# Shaping a minibinder for FlgA

The surface this binder covers is a group of β-strands and their connecting loops near the C-terminal end of FlgA, the flagellar basal body P-ring formation chaperone from Methylotenera. All structures and outcomes here come from computer prediction, and none is measured.

Target sequence: MHCKSSKHLIKVAIVSLLTGTFPYVQAQEVGRENTVFQKQDISVLKLRAEDFLKRESNGHPGEVNVNVTVIDRNLKLAQCPNPEVSLPTGSRAWGKTSMVISCVAPKWTIYVPATVSVIAEYYVAAMPLSQGHVMMHSDLLKMKGDLTTLPAGIFTDANQVIGRTVSVSLLSGTVLKQEMLKVPTVIQQGQTVTLKTVRAGFEVSTEAKALNNAADGQAVQVKVVNGEVIAGIARNGGQVEVAF

Starting binder, 74 residues: QPEERFMRIRIKLTDPDGNVVELEVKVPANPDSEKRVPFRVNGGTYVAVIRFSSIFDIFIRGDDDEILFLRRRQ

At the outset, the binder's first strand pairs with the target from Gly201 to Thr206, while other binder residues meet the target's Phe202, Asn226 and Glu228. Each variant is built on and compared with the reference, the best design up to that point.

## The first strand

The binder's Lys12 shares backbone hydrogen bonds with the target's Glu203 and lies against it. Does predicted binding go up, down or stay flat after K12M? Down, and the starting design remains the reference. The variant has no reliable placement on the target. Methionine can make the same backbone bonds, so the likely loss is lysine's positive charge beside an acidic residue.

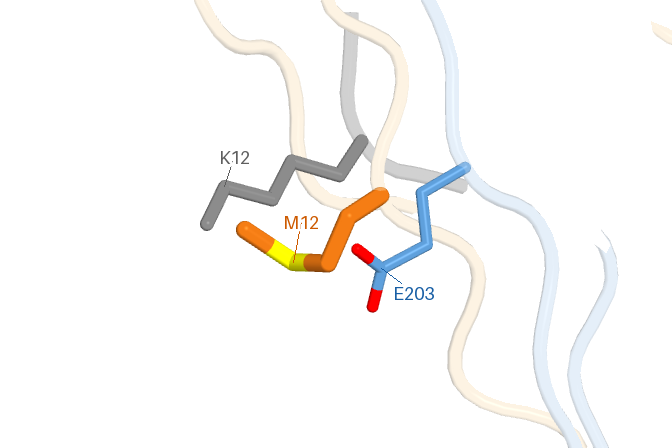
K12M beside the target's Glu203, laid onto the earlier pose, with the old side chain gray, the new one orange and target residues blue. The close-ups each come from a single predicted structure, whose polar contacts are dashed; the text goes by what most predictions agree on, which may be fewer bonds.

The binder's Arg8 hydrogen-bonds to the target's Thr206 through backbone, Ile11 rests on Val204, and Phe69 grazes that valine. What is the verdict on R8H, I11E and F69Y together? Strongly unfavourable, with much weaker predicted binding. No dependable pose emerges. Placing a charge against a hydrophobic valine may be costly, but the mutations cannot be judged separately.

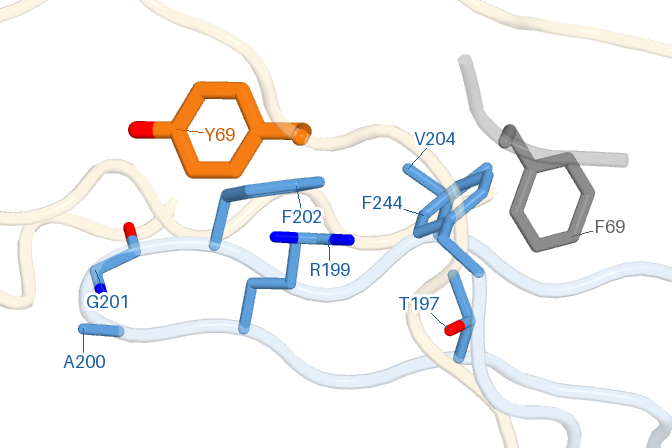
F69Y laid onto the earlier pose, with target residues including Arg199, Phe202 and Val204.

The binder's Ile9 lightly brushes the target from Val204 to Thr206. Is the design a worse binder after I9G? Yes, it is predicted to bind worse, and its position becomes uncertain. Isoleucine favours a β-strand, whereas flexible glycine probably loosens the segment that pairs with the target.

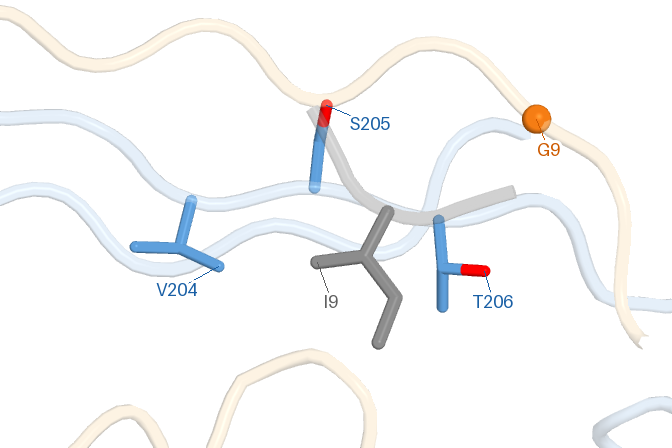
I9G laid onto the earlier pose, near the target's Val204, Ser205 and Thr206.

The binder's Glu3 has no lasting target contact, Arg10 pairs its backbone with the target's Ser205, and Ile55 leans on Glu228. If the binder carried E3F, R10E and I55E, would binding get stronger? No, it is expected to weaken, and no convincing complex forms. New negative charges near a surface bearing Glu203 and Glu228 could be repelled, though no single mutation is isolated.

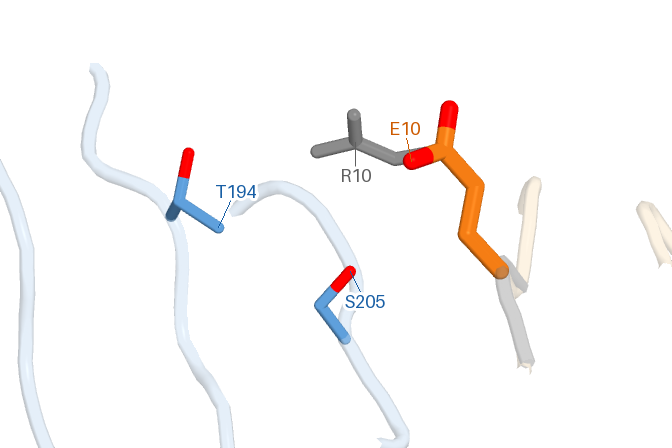
R10E with the target's Thr194 and Ser205.

The binder's Arg10 and Lys12 pair with the target's Ser205 and Glu203, while Arg73 makes no consistent contact. Which way does predicted binding move after R10L, K12L and R73K? Down, again without a trustworthy pose. This agrees with K12M in suggesting that a hydrophobic side chain is a poor substitute for lysine here, although the other mutations may contribute.

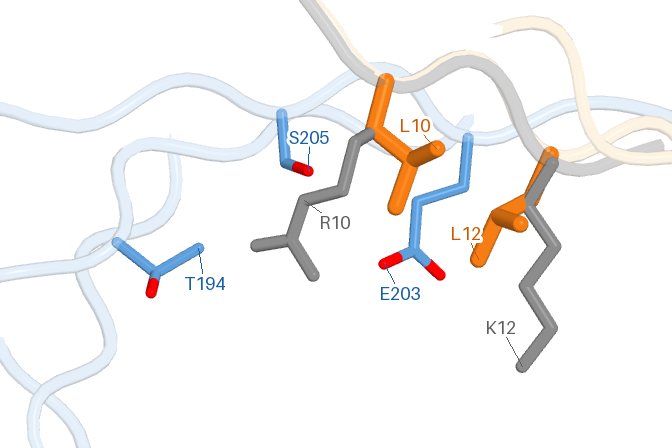
K12L and R10L with the target's Thr194, Glu203 and Ser205.

## Around the target's Phe202 and Phe244

The binder's Leu13 sits on the target's Phe202, Ile50 has no regular target contact, and Phe69 skims Val204. How do L13H, I50L and F69M fare together? Very favourably: predicted binding improves greatly, and this variant becomes the reference.

His13 covers the target's Gly201 as well as Phe202, Leu50 remains out of contact, and Met69 just reaches Arg199 and Phe244. The binder's Phe39 and Tyr46 also settle against Phe202. A fuller aromatic pocket around that ring plausibly helps, but the credit belongs to the mutations as a set.

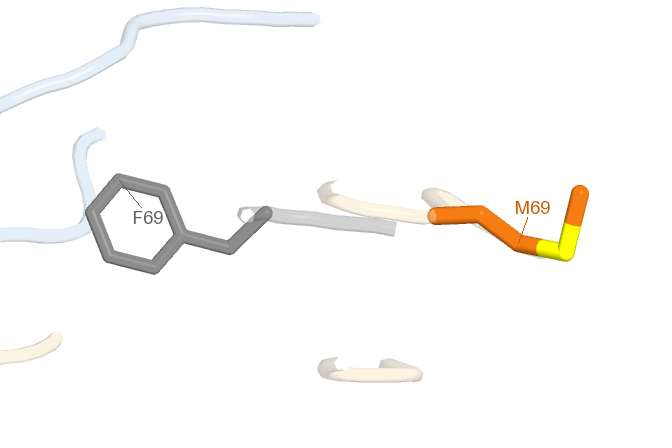
F69M, with the old binder laid onto the new pose and no target residue near enough to draw.

The binder's Leu70 lies against the target's Thr197 and Phe244. Does L70F make a worse binder? No, it is predicted to bind about the same, so the reference keeps leucine. Phe70 meets the target's Ile230 and Val242 instead, and the binder's Arg5 gains a hydrogen bond to the backbone of Val225. One hydrophobic resting place seems to be traded for a comparable one.

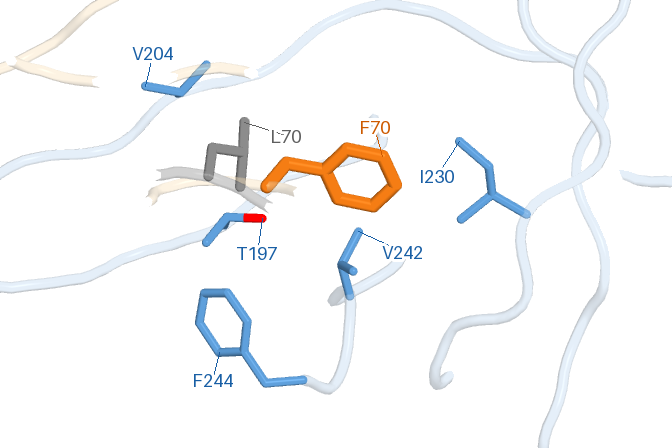
L70F among the target's Thr197, Val204, Ile230, Val242 and Phe244.

The binder's Phe52 rests on the target's Asn226 and makes a backbone hydrogen bond with it, while Leu70 still meets Thr197 and Phe244. Would F52N with L70N strengthen binding? No, the prediction is for weaker binding, and the pair is dropped. Asn52 loses steady contact, and Asn70 only grazes the target's Arg199. Small polar side chains probably cannot replace the lost hydrophobic surface at one or both sites.

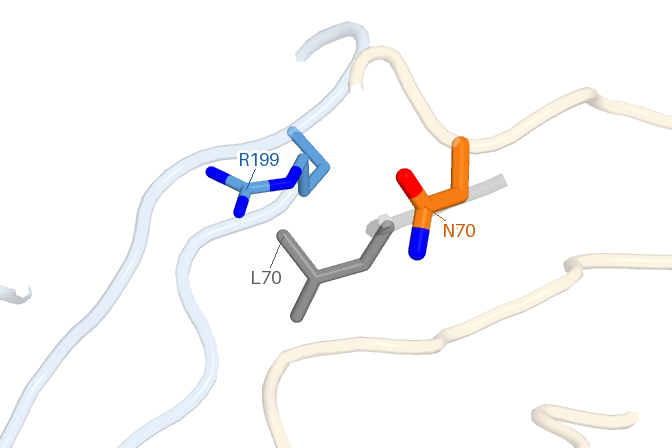
L70N near the target's Arg199, with the old binder laid onto the new pose.

In the current reference, the binder's Ile67, on the sixth strand, no longer touches the target consistently. Is predicted binding up, down or flat after I67Y? Up, making this the new reference. Tyr67 lies across the target's Arg199, Ala200 and Phe202, and the binder's Leu70 picks up Ile230. The longer aromatic side chain apparently spans a gap that isoleucine leaves open.

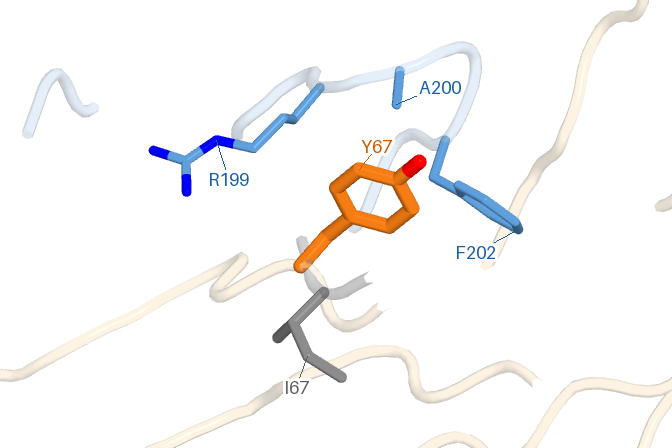
I67Y with the target's Arg199, Ala200 and Phe202, the old binder laid onto the new pose.

Next door, the binder's Leu68 has a backbone hydrogen bond to the target's Arg199 and rests against Phe244. What is the verdict on L68I? Markedly unfavourable, with far weaker modelled binding.

The pose shifts: Ile68 meets the target's Phe202 instead, and the binder's Ile55 moves onto Val204, Ser205 and Thr206. Contacts break between binder and target at Ile9 and Thr206, Phe56 and Glu228, and Tyr67 and Ala200. Isoleucine is leucine's isomer but branches closer to the backbone, which may not fit the original arrangement.

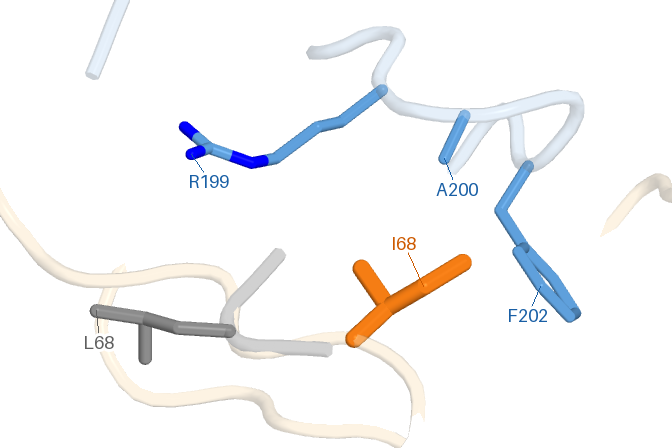
L68I with the target's Arg199, Ala200 and Phe202, the old binder laid onto the new pose.

## The Asn226 loop and the paired strands

The binder's Phe52 now only brushes the target's Asn226. Is the binder worse after F52Y? Yes, it is predicted to bind worse, so phenylalanine stays. Tyr52 makes no lasting target contact. Together with the variant containing F52N, this suggests a preference for a nonpolar side chain, though losing so light a touch explains little.

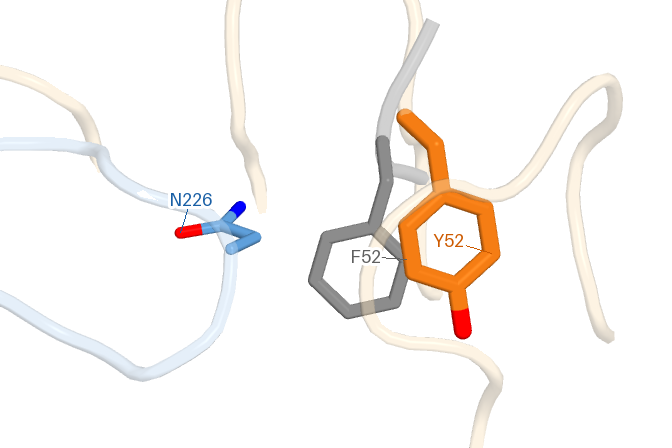
F52Y beside the target's Asn226.

The binder's Phe6 grazes the target's Val225, Thr14 pairs its backbone with Gly201, and Ile60 presses on Phe202. Would F6R, T14D and I60R make binding stronger? No, it is expected to weaken sharply.

Arg6 still grazes Val225, and Asp14 keeps the backbone bond while resting on Gly201, but Arg60 leaves Phe202. The binder shifts, its His13 losing the target's Gly201 and its Ile9 losing Thr206. A charge in the hydrophobic pocket around Phe202 is a plausible cause, though it is never tested alone.

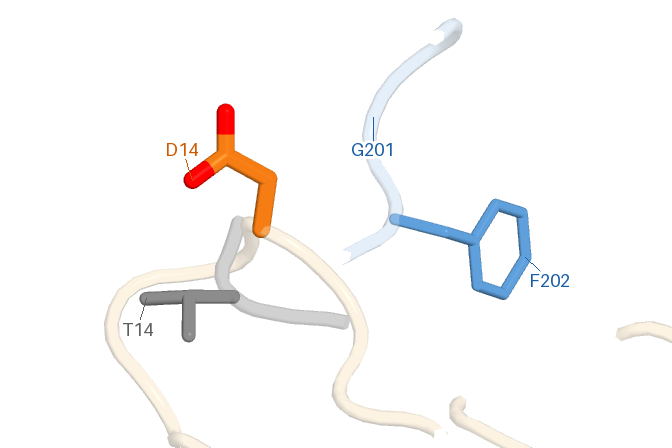
T14D with the target's Gly201 and Phe202.

The binder's Arg8 and Ile9 both engage the target's Thr206, and Ile11 lightly touches Glu203 and Val204. Where does predicted binding go after R8Q, I9E and I11N? Far down, with no reliable docking position. As with the earlier variants at positions 9 and 11, removing isoleucine may undermine the strand's shape and hydrophobic packing.

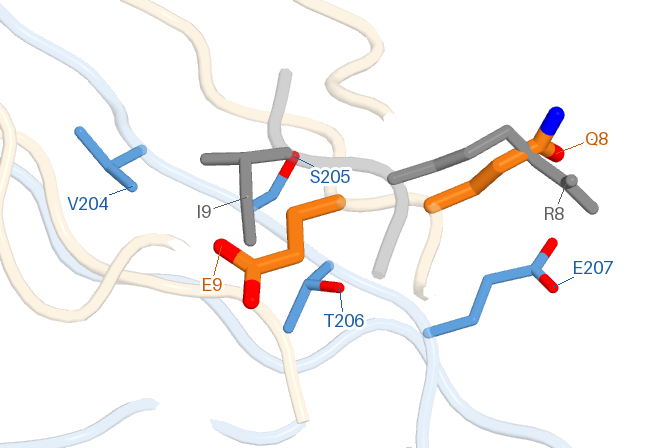
R8Q and I9E laid onto the earlier pose, with the target's Val204, Ser205, Thr206 and Glu207.

## The terminal loops and third strand

Neither the binder's Pro2, in the opening loop, nor its Lys35, on the third strand, has a steady target contact. What is the verdict on P2N with K35V? Favourable: predicted binding improves, and the variant becomes the reference.

Neither new residue engages the target. Elsewhere, the binder's Phe52 settles on the target's Val225 and Asn226 and regains its backbone hydrogen bond. Met7 loses Val224, Ala29 loses Asn226, and Thr14 loses its bond to Gly201. The effect appears indirect, perhaps through valine stabilising its strand, but the contacts do not establish a cause.

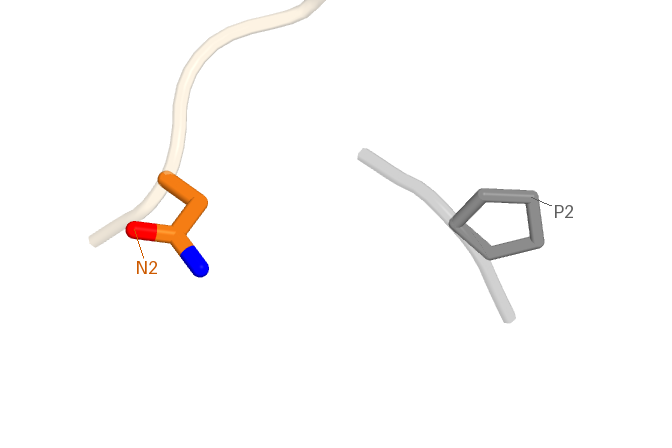
P2N, with the old binder laid onto the new pose and no target residue within drawing range.

The binder's Arg72, in the C-terminal loop, has no persistent target contact. Does R72P leave a worse binder? Yes, a much worse one by prediction, and it is not kept.

Pro72 meets the target's Glu228 and Ile230, and the binder's Thr14, Ile58 and Leu68 gain contacts, but Phe52 loses its hold on Val225 and Asn226. Proline restricts the backbone and removes a positive charge, and either change might outweigh the added contacts.

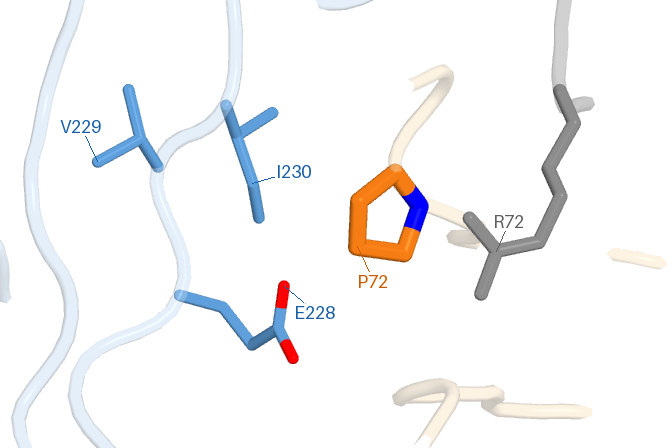
R72P with the target's Glu228, Val229 and Ile230, the old binder laid onto the new pose.

## What FlgA wants from a binder

The best design carries P2N, L13H, K35V, I50L, I67Y and F69M. It is predicted to bind far better than the starting design, with a confidently modelled interface.

Final binder: QNEERFMRIRIKHTDPDGNVVELEVKVPANPDSEVRVPFRVNGGTYVAVLRFSSIFDIFIRGDDDEYLMLRRRQ

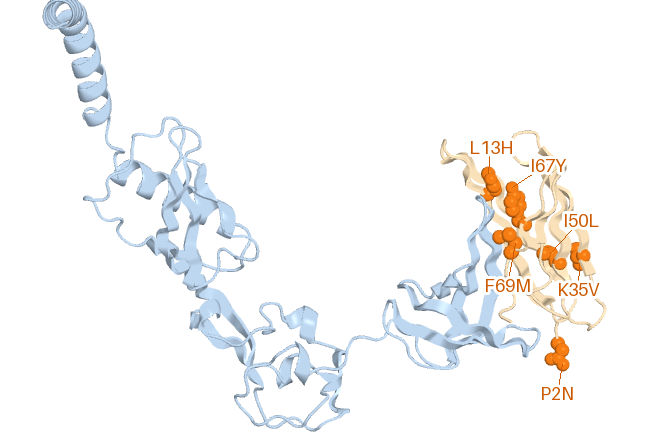
The whole final complex, with the target pale blue, the binder pale orange and side chains that differ from the start as orange spheres.

The predictions favour a well-formed binder strand paired with the target from Glu203 to Thr206. Keep Arg8 and Arg10, the strand-forming Ile9 and Ile11, and a positive Lys12 beside Glu203.

They also favour enclosing the target's Phe202 with aromatic and hydrophobic side chains: the binder's His13, Phe39, Tyr46, Ile60, Tyr67 and Met69. Of these, Tyr67 has a predicted benefit shown on its own. Nearby, position 68 prefers leucine to isoleucine, while position 70 accepts leucine or phenylalanine.

On the other flank, the favoured design sets Met7 and a nonpolar Phe52 against the target's Val225 and Asn226, with Ser54, Ile55 and Phe56 covering Glu228 and Ile230.

The predictions argue against glycine at position 9, proline at 72 and an uncharged residue at 12. Less certainly, since these come from combined mutations, they discourage acidic residues on the paired strand and polar or charged replacements at hydrophobic contacts.